# Designing a minibinder against an aldo/keto reductase

The binder covers a surface of an aldo/keto reductase from Actinomycetes made up of a β-strand, its adjoining loops and an alanine-rich helix face. The target sequence may represent only one domain of the protein.

Target: MTVGLELPHVPVPLAPLVLGTMTFGDTADRSTAAAMVDAALDAGITGVDTANGYAGGESERILAELLPGRRERVVLATKAGIPHPDQGEHAPLSGKGLRAALDGSLKRLGTDHVDLFYLHASAVPPVSSQGTATSPS

Starting design, 66 residues: LPNRPRLRLHLIPDKNGRITVLLEAIRPNSDPRGLDIEVERDPSGKIRIRVRPNEDGDRVRVRVRR

Backbone model:
Amino acid sequence: MTVGLELPHVPVPLAPLVLGTMTFGDTADRSTAAAMVDAALDAGITGVDTANGYAGGESERILAELLPGRRERVVLATKAGIPHPDQGEHAPLSGKGLRAALDGSLKRLGTDHVDLFYLHASAVPPVSSQGTATSPS
Amino acid sequence: LPNRPRLRLHLIPDKNGRITVLLEAIRPNSDPRGLDIEVERDPSGKIRIRVRPNEDGDRVRVRVRR
Repeated sequence: MTVGLELPHVPVPLAPLVLGTMTFGDTADRSTAAAMVDAALDAGITGVDTANGYAGGESERILAELLPGRRERVVLATKAGIPHPDQGEHAPLSGKGLRAALDGSLKRLGTDHVDLFYLHASAVPPVSSQGTATSPS
Repeated sequence: LPNRPRLRLHLIPDKNGRITVLLEAIRPNSDPRGLDIEVERDPSGKIRIRVRPNEDGDRVRVRVRR
């Protein structure tokens, strides 16, 4: 199955939703997070987005428990670039800092790769943004 | 297709089992209009998400039901 499978029968093709996991390990406990992942996959959402800073790494740890057996159905993204213990003495945006952050994320996620790795830099939201909420960091 | 909106769907539960839905545009020019998103949570805590086109086309519609 193609990664990023768009919703069948949607006239606006290929506008993929990704599941954000900012609440995993915070307001969404493990069983609630499991229900959210199950619901997203059942709805044809194949993107899952997390970050090394979400709930101090608990979002990534919870995903490690929820993705076995279906890892290949998921486009998995994580982020780094905000200070995190994994980079030790390396600057968070240095090549060594980002590599150390990625290594820590892969350990918590229990996988040997992610499909996308983002820089978790603070950015001014565009004036024309569609939502009323600010982007989570 | 020149604009492929990418939307991040956040489900934010509270202690009473209600879910607030937050849609975040990931890219500039992401346009969520033309989508209906329904989120249900039954009494056992199971969650269902349904995404379908909407004919209005000028907004995203989000509905939370039990």

The binder's first strand pairs with the target strand around Val18 and Gly20, while its fourth lies against the target helix from Ala35 to Ala43. None of these binders has been made or assayed; structures and outcomes alike are computed. Each trial modifies the running best, initially the starting design.

## Trial 1: Ile26→Leu

Does Ile26→Leu strengthen or weaken the predicted complex?

Result: It does neither, and the running best stays. Both isomers only graze target Val18 from this binder loop. The binder shifts and its His10 loses contact with target Gly20, at no evident cost.

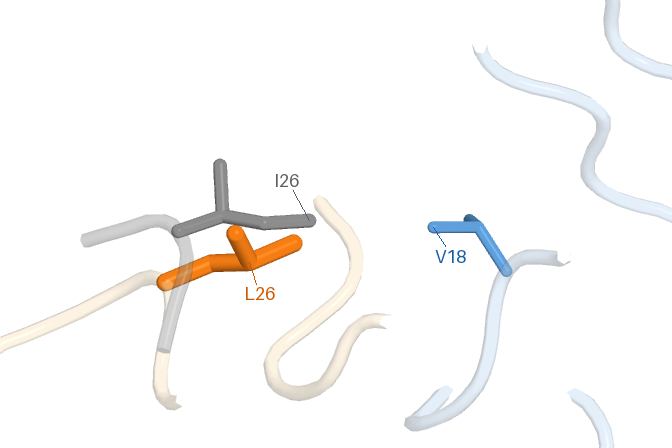
Ile26→Leu beside target Val18, with the old side chain in gray, the new in orange and target residues in blue. Dashes in these pictures mark polar contacts in a single prediction; the text goes by what most predictions agree on, which may be fewer bonds.

## Trial 2: Ile49→Tyr

Does Ile49→Tyr weaken predicted binding?

Result: Yes, greatly, so isoleucine stays. From the fourth strand, it rests on target Ala39, Ala40 and Ala43. With tyrosine, the binder cannot be placed reliably. Small alanines let a partner approach closely, probably leaving too little room for a long aromatic side chain.

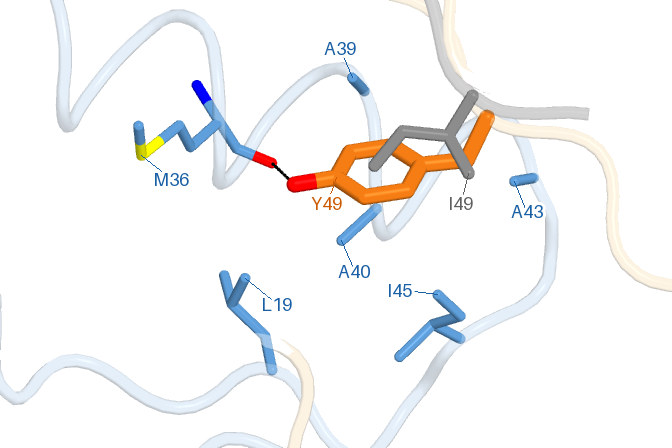
Ile49→Tyr with target Leu19, Met36, Ala39, Ala40, Ala43 and Ile45.

## Trial 3: Leu11→Tyr + Arg41→Asn

Can you tell whether Leu11→Tyr + Arg41→Asn improves or worsens modelled binding?

Result: It worsens it severely, and both are dropped. Binder Leu11 lies against target Met36 and hydrogen-bonds through its backbone to target Thr23; binder Arg41 hydrogen-bonds to target Thr32. The variant has no dependable bound arrangement. Tyrosine may crowd the methionine or asparagine may fall short of the threonine, but their effects cannot be separated.

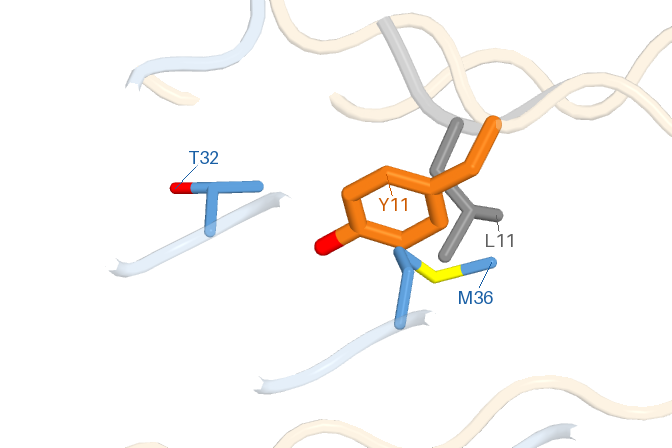
Leu11→Tyr with target Thr32 and Met36.

## Trial 4: Arg6→Tyr + Thr20→Ser

Is Arg6→Tyr + Thr20→Ser favourable or unfavourable for predicted binding?

Result: Favourable, and the pair enters the running best. Like arginine, binder Tyr6 leans on target Pro16, and it adds a backbone hydrogen bond to that residue, extending the strand pairing into the loop. Binder position 20, on the second strand, has no lasting target contact before or after. Tyrosine is the likelier contributor, though this trial does not isolate it.

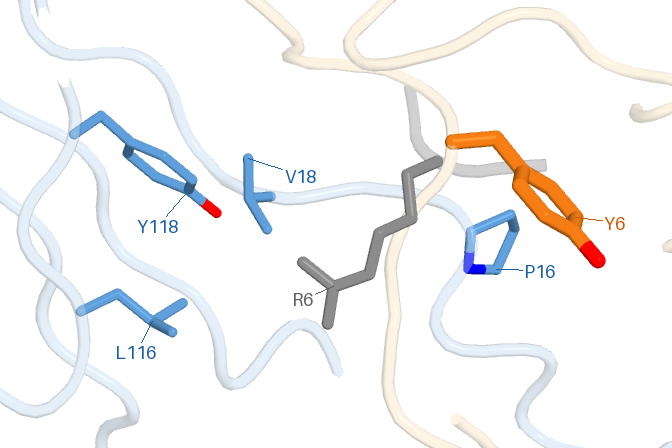
Arg6→Tyr with target Pro16, Val18, Leu116 and Tyr118.

## Trial 5: Arg8→His + Leu23→Ser

Does Arg8→His + Leu23→Ser strengthen or weaken the modelled complex?

Result: It weakens it, and neither is kept. On the first strand, histidine still meets target Val18 and Asp49 but loses arginine's salt bridge to Asp49 and its contact with target Gly20. Serine removes a slight touch on target Leu17. Shorter and mostly neutral, histidine may forfeit more attraction than it saves in repulsion from nearby target Lys79, although serine could also be responsible.

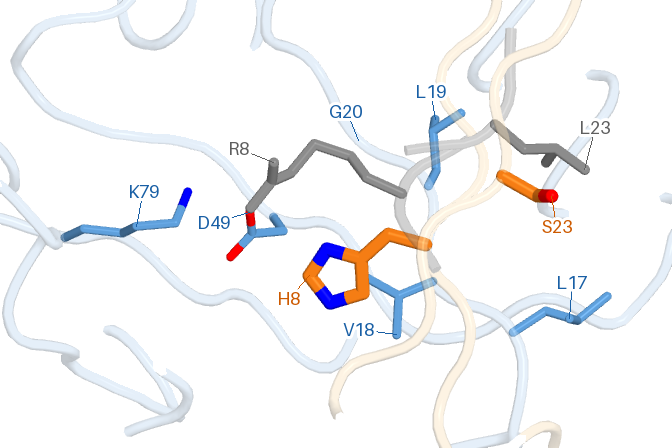
Arg8→His + Leu23→Ser with target Leu17, Val18, Gly20, Asp49 and Lys79.

## Trial 6: Leu7→Val

Is Leu7→Val expected to weaken binding?

Result: Yes, so leucine remains. This first-strand residue covers target Leu17 and forms backbone hydrogen bonds with target Pro16 and Val18. Valine still reaches Leu17, but the binder moves and the Pro16 bond disappears. A shorter side chain that branches next to the backbone may fit less comfortably here.

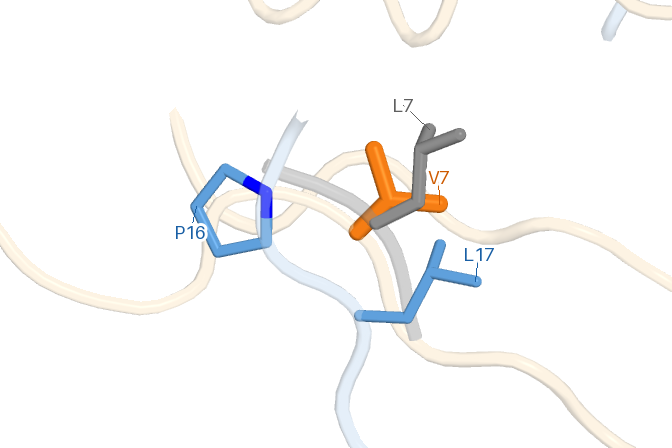
Leu7→Val with target Pro16 and Leu17, the old binder overlaid on the new pose.

## Trial 7: Leu35→Trp + Arg48→Asp

Can you tell whether Leu35→Trp + Arg48→Asp improves or worsens predicted binding?

Result: It worsens it, and the pair is discarded. Leu35, on the binder's third strand, touches target Pro16 and Leu17, whereas tryptophan finds no stable contact. Binder position 48 brushes target Ala39 either way. The indole may be too bulky, but the charge reversal could also contribute.

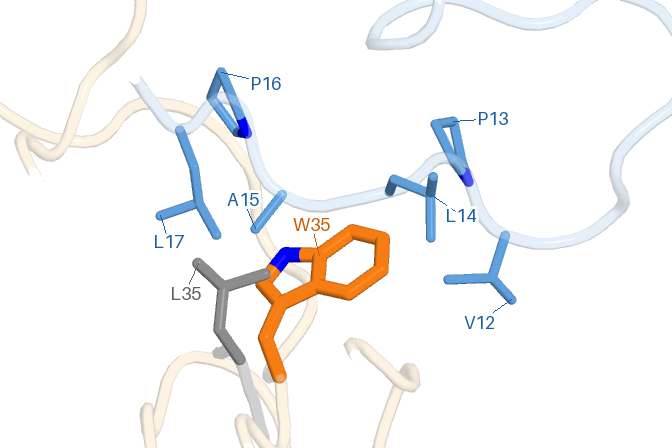
Leu35→Trp with the target stretch from Val12 to Leu17.

## Trial 8: Tyr6→Phe

Is Tyr6→Phe favourable or unfavourable for computed binding?

Result: Unfavourable, so tyrosine stays. Phenylalanine lies against target Pro16 and Val18, but the binder shifts and this position loses its backbone bond to Pro16. The missing hydroxyl takes no part in that bond, so it presumably acts indirectly, perhaps by influencing how the loop settles.

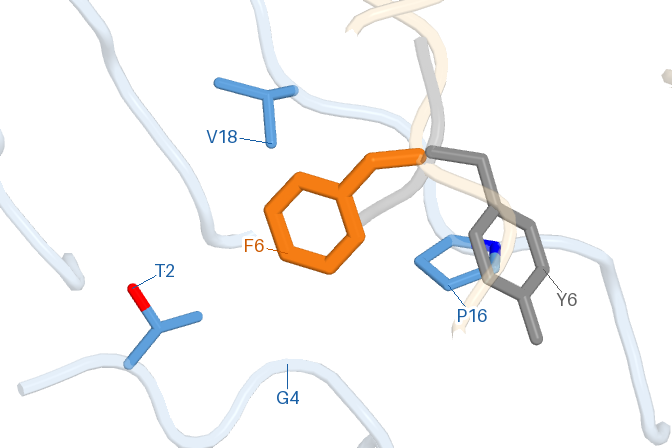
Tyr6→Phe with target Thr2, Gly4, Pro16 and Val18.

## Trial 9: Ile47→Glu

Does Ile47→Glu strengthen or weaken the predicted complex?

Result: It weakens it sharply and is rejected. Ile47, on the binder's fourth strand, covers target Ala35, Met36 and Ala39. With glutamate, no convincing complex emerges. Burying a carboxylate on this nonpolar patch would probably strip away its water without supplying a polar partner.

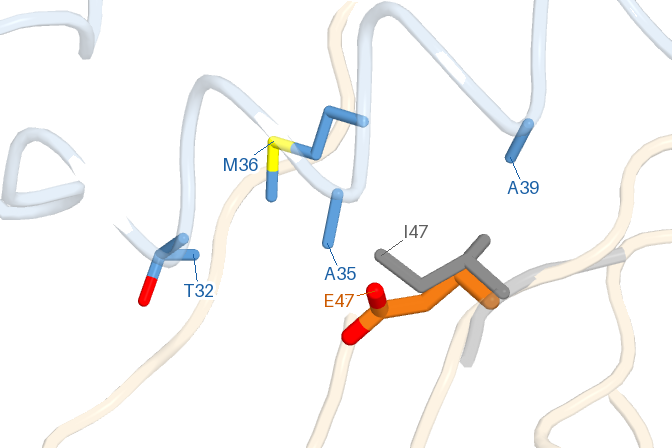
Ile47→Glu with target Thr32, Ala35, Met36 and Ala39.

## Trial 10: Pro5→Val

Does Pro5→Val weaken modelled binding?

Result: Yes, and proline is retained. It sits against target Val18, while valine only skims target Pro16. New contacts from binder Tyr6 to target Leu14 and binder Ile26 to target Val18 do not compensate. Proline's ring may hold the loop in shape as it approaches the first strand.

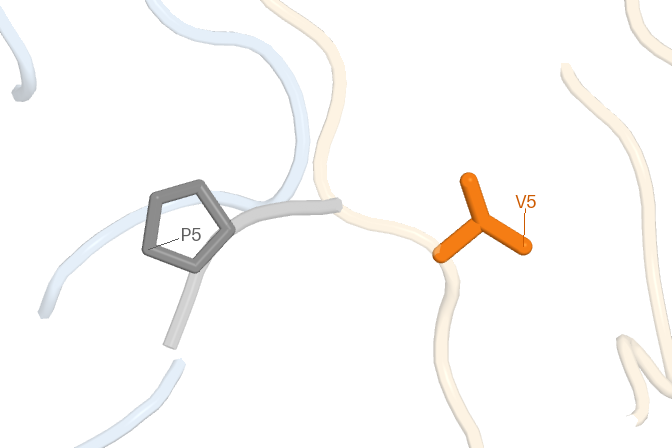
Pro5→Val, the old binder overlaid on the new pose, with no target residue near enough to draw.

## Trial 11: Leu7→Tyr + Pro13→Asn

Can you tell whether Leu7→Tyr + Pro13→Asn improves or worsens computed binding?

Result: It worsens it, and neither carries forward. Tyrosine preserves leucine's backbone bonds but leaves target Leu17. Binder Pro13 nestles among target Thr27, Ala28, Thr32 and Met36, of which asparagine keeps only Thr32. Binder Ile12 also parts from target Thr23, and binder Arg41 loses its hydrogen bond. Poorer packing at either end of the first strand could explain the decline.

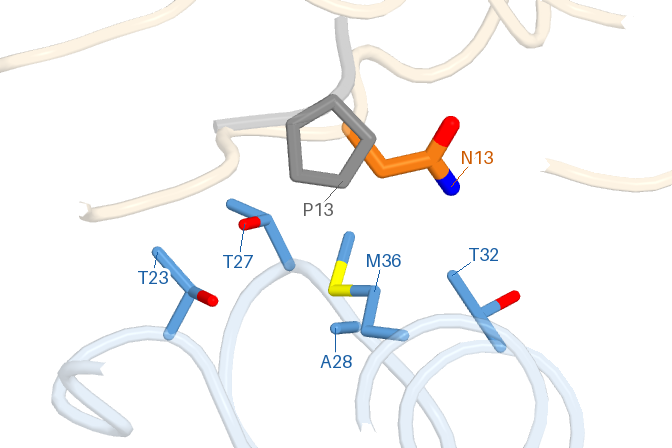
Pro13→Asn with target Thr23, Thr27, Ala28, Thr32 and Met36.

## Trial 12: Ile19→Leu

Is Ile19→Leu favourable or unfavourable for predicted binding?

Result: Favourable, giving a new running best. Isoleucine on the second strand has no persistent target contact, while leucine just reaches target Met36. The binder resettles: its Pro2 meets target Leu116, and its Tyr6 touches target Val18 and hydrogen-bonds to target Tyr118, although its Arg8 leaves Val18. The gain may owe more to this repositioning than to leucine's own faint contact.

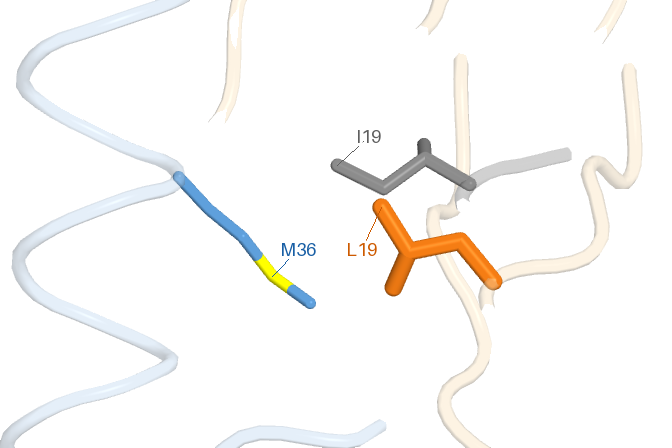
Ile19→Leu with target Met36.

## Trial 13: Arg4→Leu

Does Arg4→Leu strengthen or weaken the computed complex?

Result: It weakens it, so arginine stays. Neither residue engages the target consistently from this loop. Yet the binder shifts, and its Pro2 and Tyr6 lose their newly acquired contacts with target Leu116, Val18 and Tyr118. Exchanging a charged side chain for a greasy one may change the loop's preferred shape.

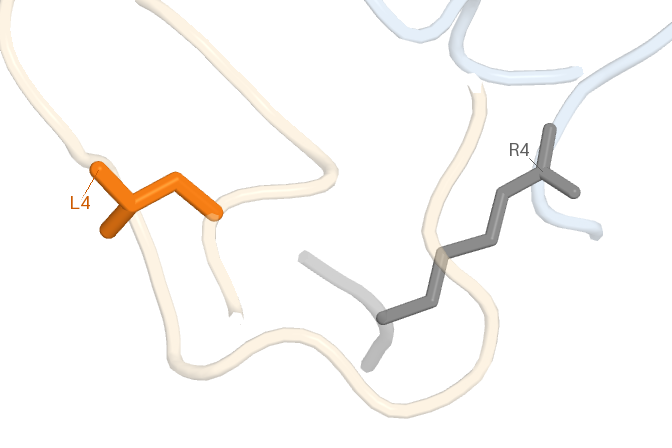
Arg4→Leu, the old binder overlaid on the new pose, with no target residue within drawing range.

## Trial 14: Leu22→Glu

Does Leu22→Glu weaken predicted binding?

Result: No, it strengthens it, and glutamate joins the running best. Leucine on the second strand only grazes target Met22, and glutamate has no regular target partner. As the binder moves, its Pro5 gains contact with target Val18 and its Tyr6 a backbone bond to target Pro16, replacing the contacts gained in trial 12. Glutamate may suit a water-facing position, and its benefit appears indirect.

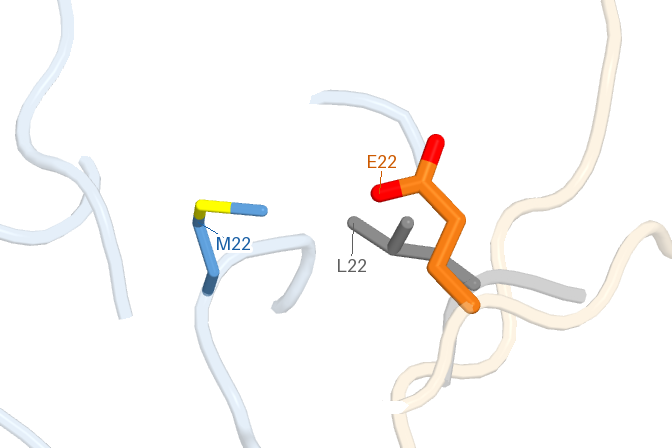
Leu22→Glu with target Met22.

## Trial 15: Leu7→Val + Ile26→Leu

Can you tell whether Leu7→Val + Ile26→Leu improves or worsens modelled binding?

Result: It worsens it, and both are dropped. The binder shifts, but valine keeps the backbone bonds and the contact with target Leu17. Binder position 26 loses only a marginal touch on target Val18. These contacts explain little; the earlier single replacements point to valine as the likelier cause.

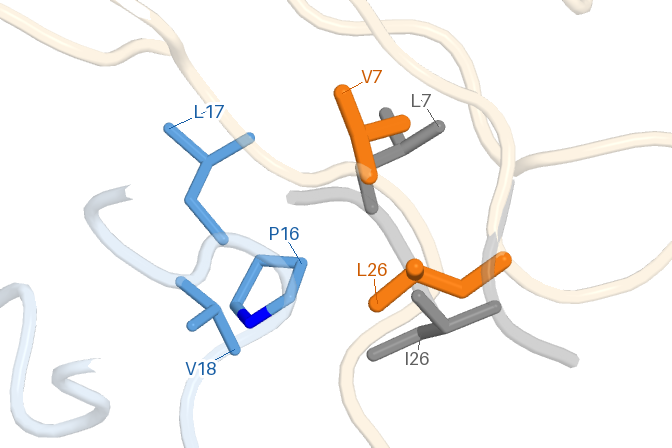
Leu7→Val + Ile26→Leu with target Pro16, Leu17 and Val18.

## Trial 16: Arg4→Leu + Leu7→Val

Is Arg4→Leu + Leu7→Val favourable or unfavourable for predicted binding?

Result: Unfavourable, leaving the running best unchanged. Binder Leu4 now reaches target Pro16, binder Ile26 settles on target Val18, and valine keeps position 7's contacts. However, binder Tyr6 loses its backbone bond to Pro16. Each replacement has already hurt alone, and the added nonpolar contact apparently cannot offset their cost.

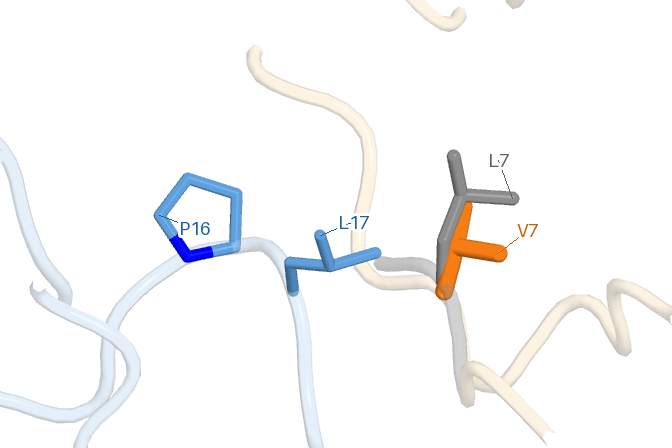
Leu7→Val with target Pro16 and Leu17.

## Trial 17: Arg41→Tyr

Does Arg41→Tyr strengthen or weaken the modelled complex?

Result: It weakens it greatly, so arginine remains. Tyrosine loses the third strand's hydrogen bond to target Thr32 and finds no substitute. The binder shifts, separating its Pro5 from target Val18 and breaking both its Tyr6 backbone bond and its Leu35 contact with target Pro16. A rigid ring probably cannot reproduce arginine's flexible reach.

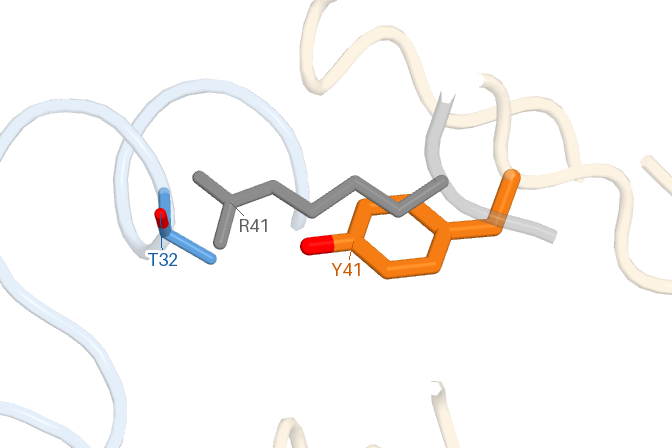
Arg41→Tyr with target Thr32.

## Trial 18: Arg4→Leu

With binder Glu22 now present, does Arg4→Leu weaken predicted binding?

Result: Yes, severely, and it is discarded. Leucine brushes target Leu14, and binder Tyr6 and Leu9 gain contacts with target Leu14 and Leu17, respectively. But binder Pro5, Tyr6 and Leu35 suffer the same losses as in trial 17. A rearranged loop is again plausible, though the contacts do not clearly explain why the penalty is so large.

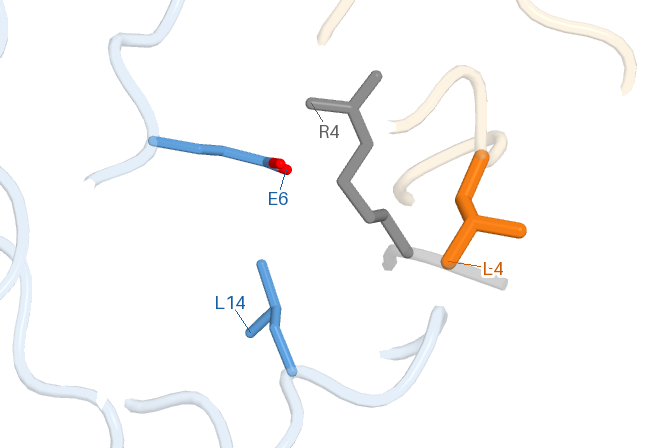
Arg4→Leu with target Glu6 and Leu14.

## Trial 19: Leu7→Val + Asn16→Gln

Can you tell whether Leu7→Val + Asn16→Gln improves or worsens computed binding?

Result: It worsens it, and neither is kept. Valine retains leucine's partners, and binder loop position 16 has no sustained target contact either way. The binder shifts, bringing its Arg41 against target Thr32 while its Pro5, Tyr6 and Leu35 lose those same interactions with target Val18 and Pro16. Valine's earlier results make it the main suspect, without clearing glutamine.

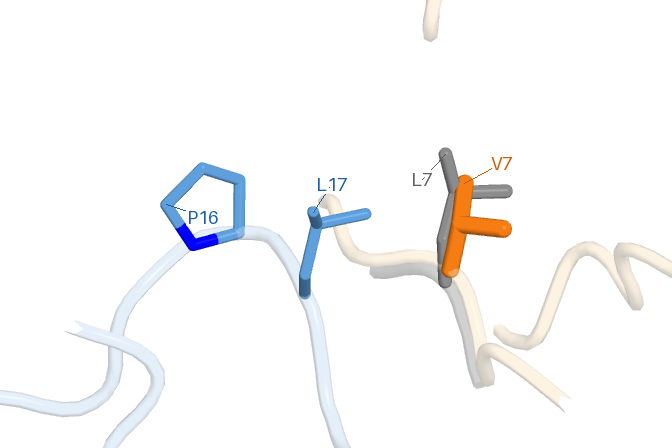
Leu7→Val beside target Pro16 and Leu17.

## The design with Arg6→Tyr + Ile19→Leu + Thr20→Ser + Leu22→Glu

The overall best comes from trial 14. It is predicted to bind far better than the starting design, and its interface is modelled with confidence.

Final sequence: LPNRPYLRLHLIPDKNGRLSVELEAIRPNSDPRGLDIEVERDPSGKIRIRVRPNEDGDRVRVRVRR

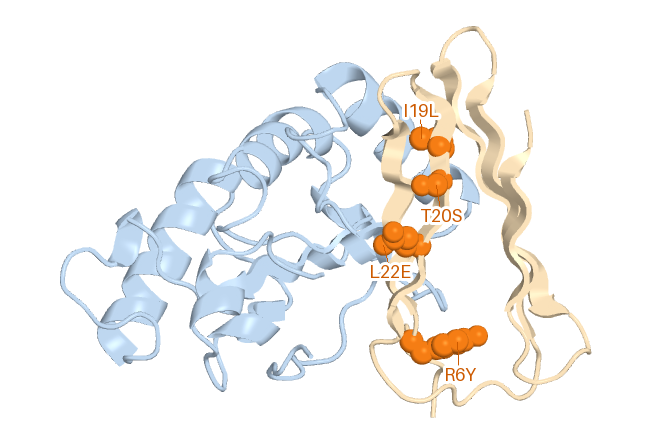
The whole final complex, with the target pale blue, the binder pale orange and side chains that differ from the start as orange spheres.

## What this target wants from a binder

The predictions favour a binder strand whose backbone pairs with target Pro16, Val18 and Gly20. Along it, they prefer leucine at position 7 against target Leu17, over valine or tyrosine. Paired replacements also suggest keeping binder Arg8 for its salt bridge to target Asp49, binder Leu11 and Pro13 against target Met36, and binder Leu35 beside target Pro16.

Against the target helix, they favour nonpolar side chains of moderate size, binder Ile47 and Ile49, together with binder Arg41 reaching target Thr32. In the binder's opening loop they prefer Arg4, Pro5 and Tyr6, and on its second strand Leu19 and Glu22, although several of these hardly meet the target.

The changes to avoid most, by predicted cost, are a negative charge at binder position 47, a bulky tyrosine at 49 or 41, and a greasy leucine in place of Arg4.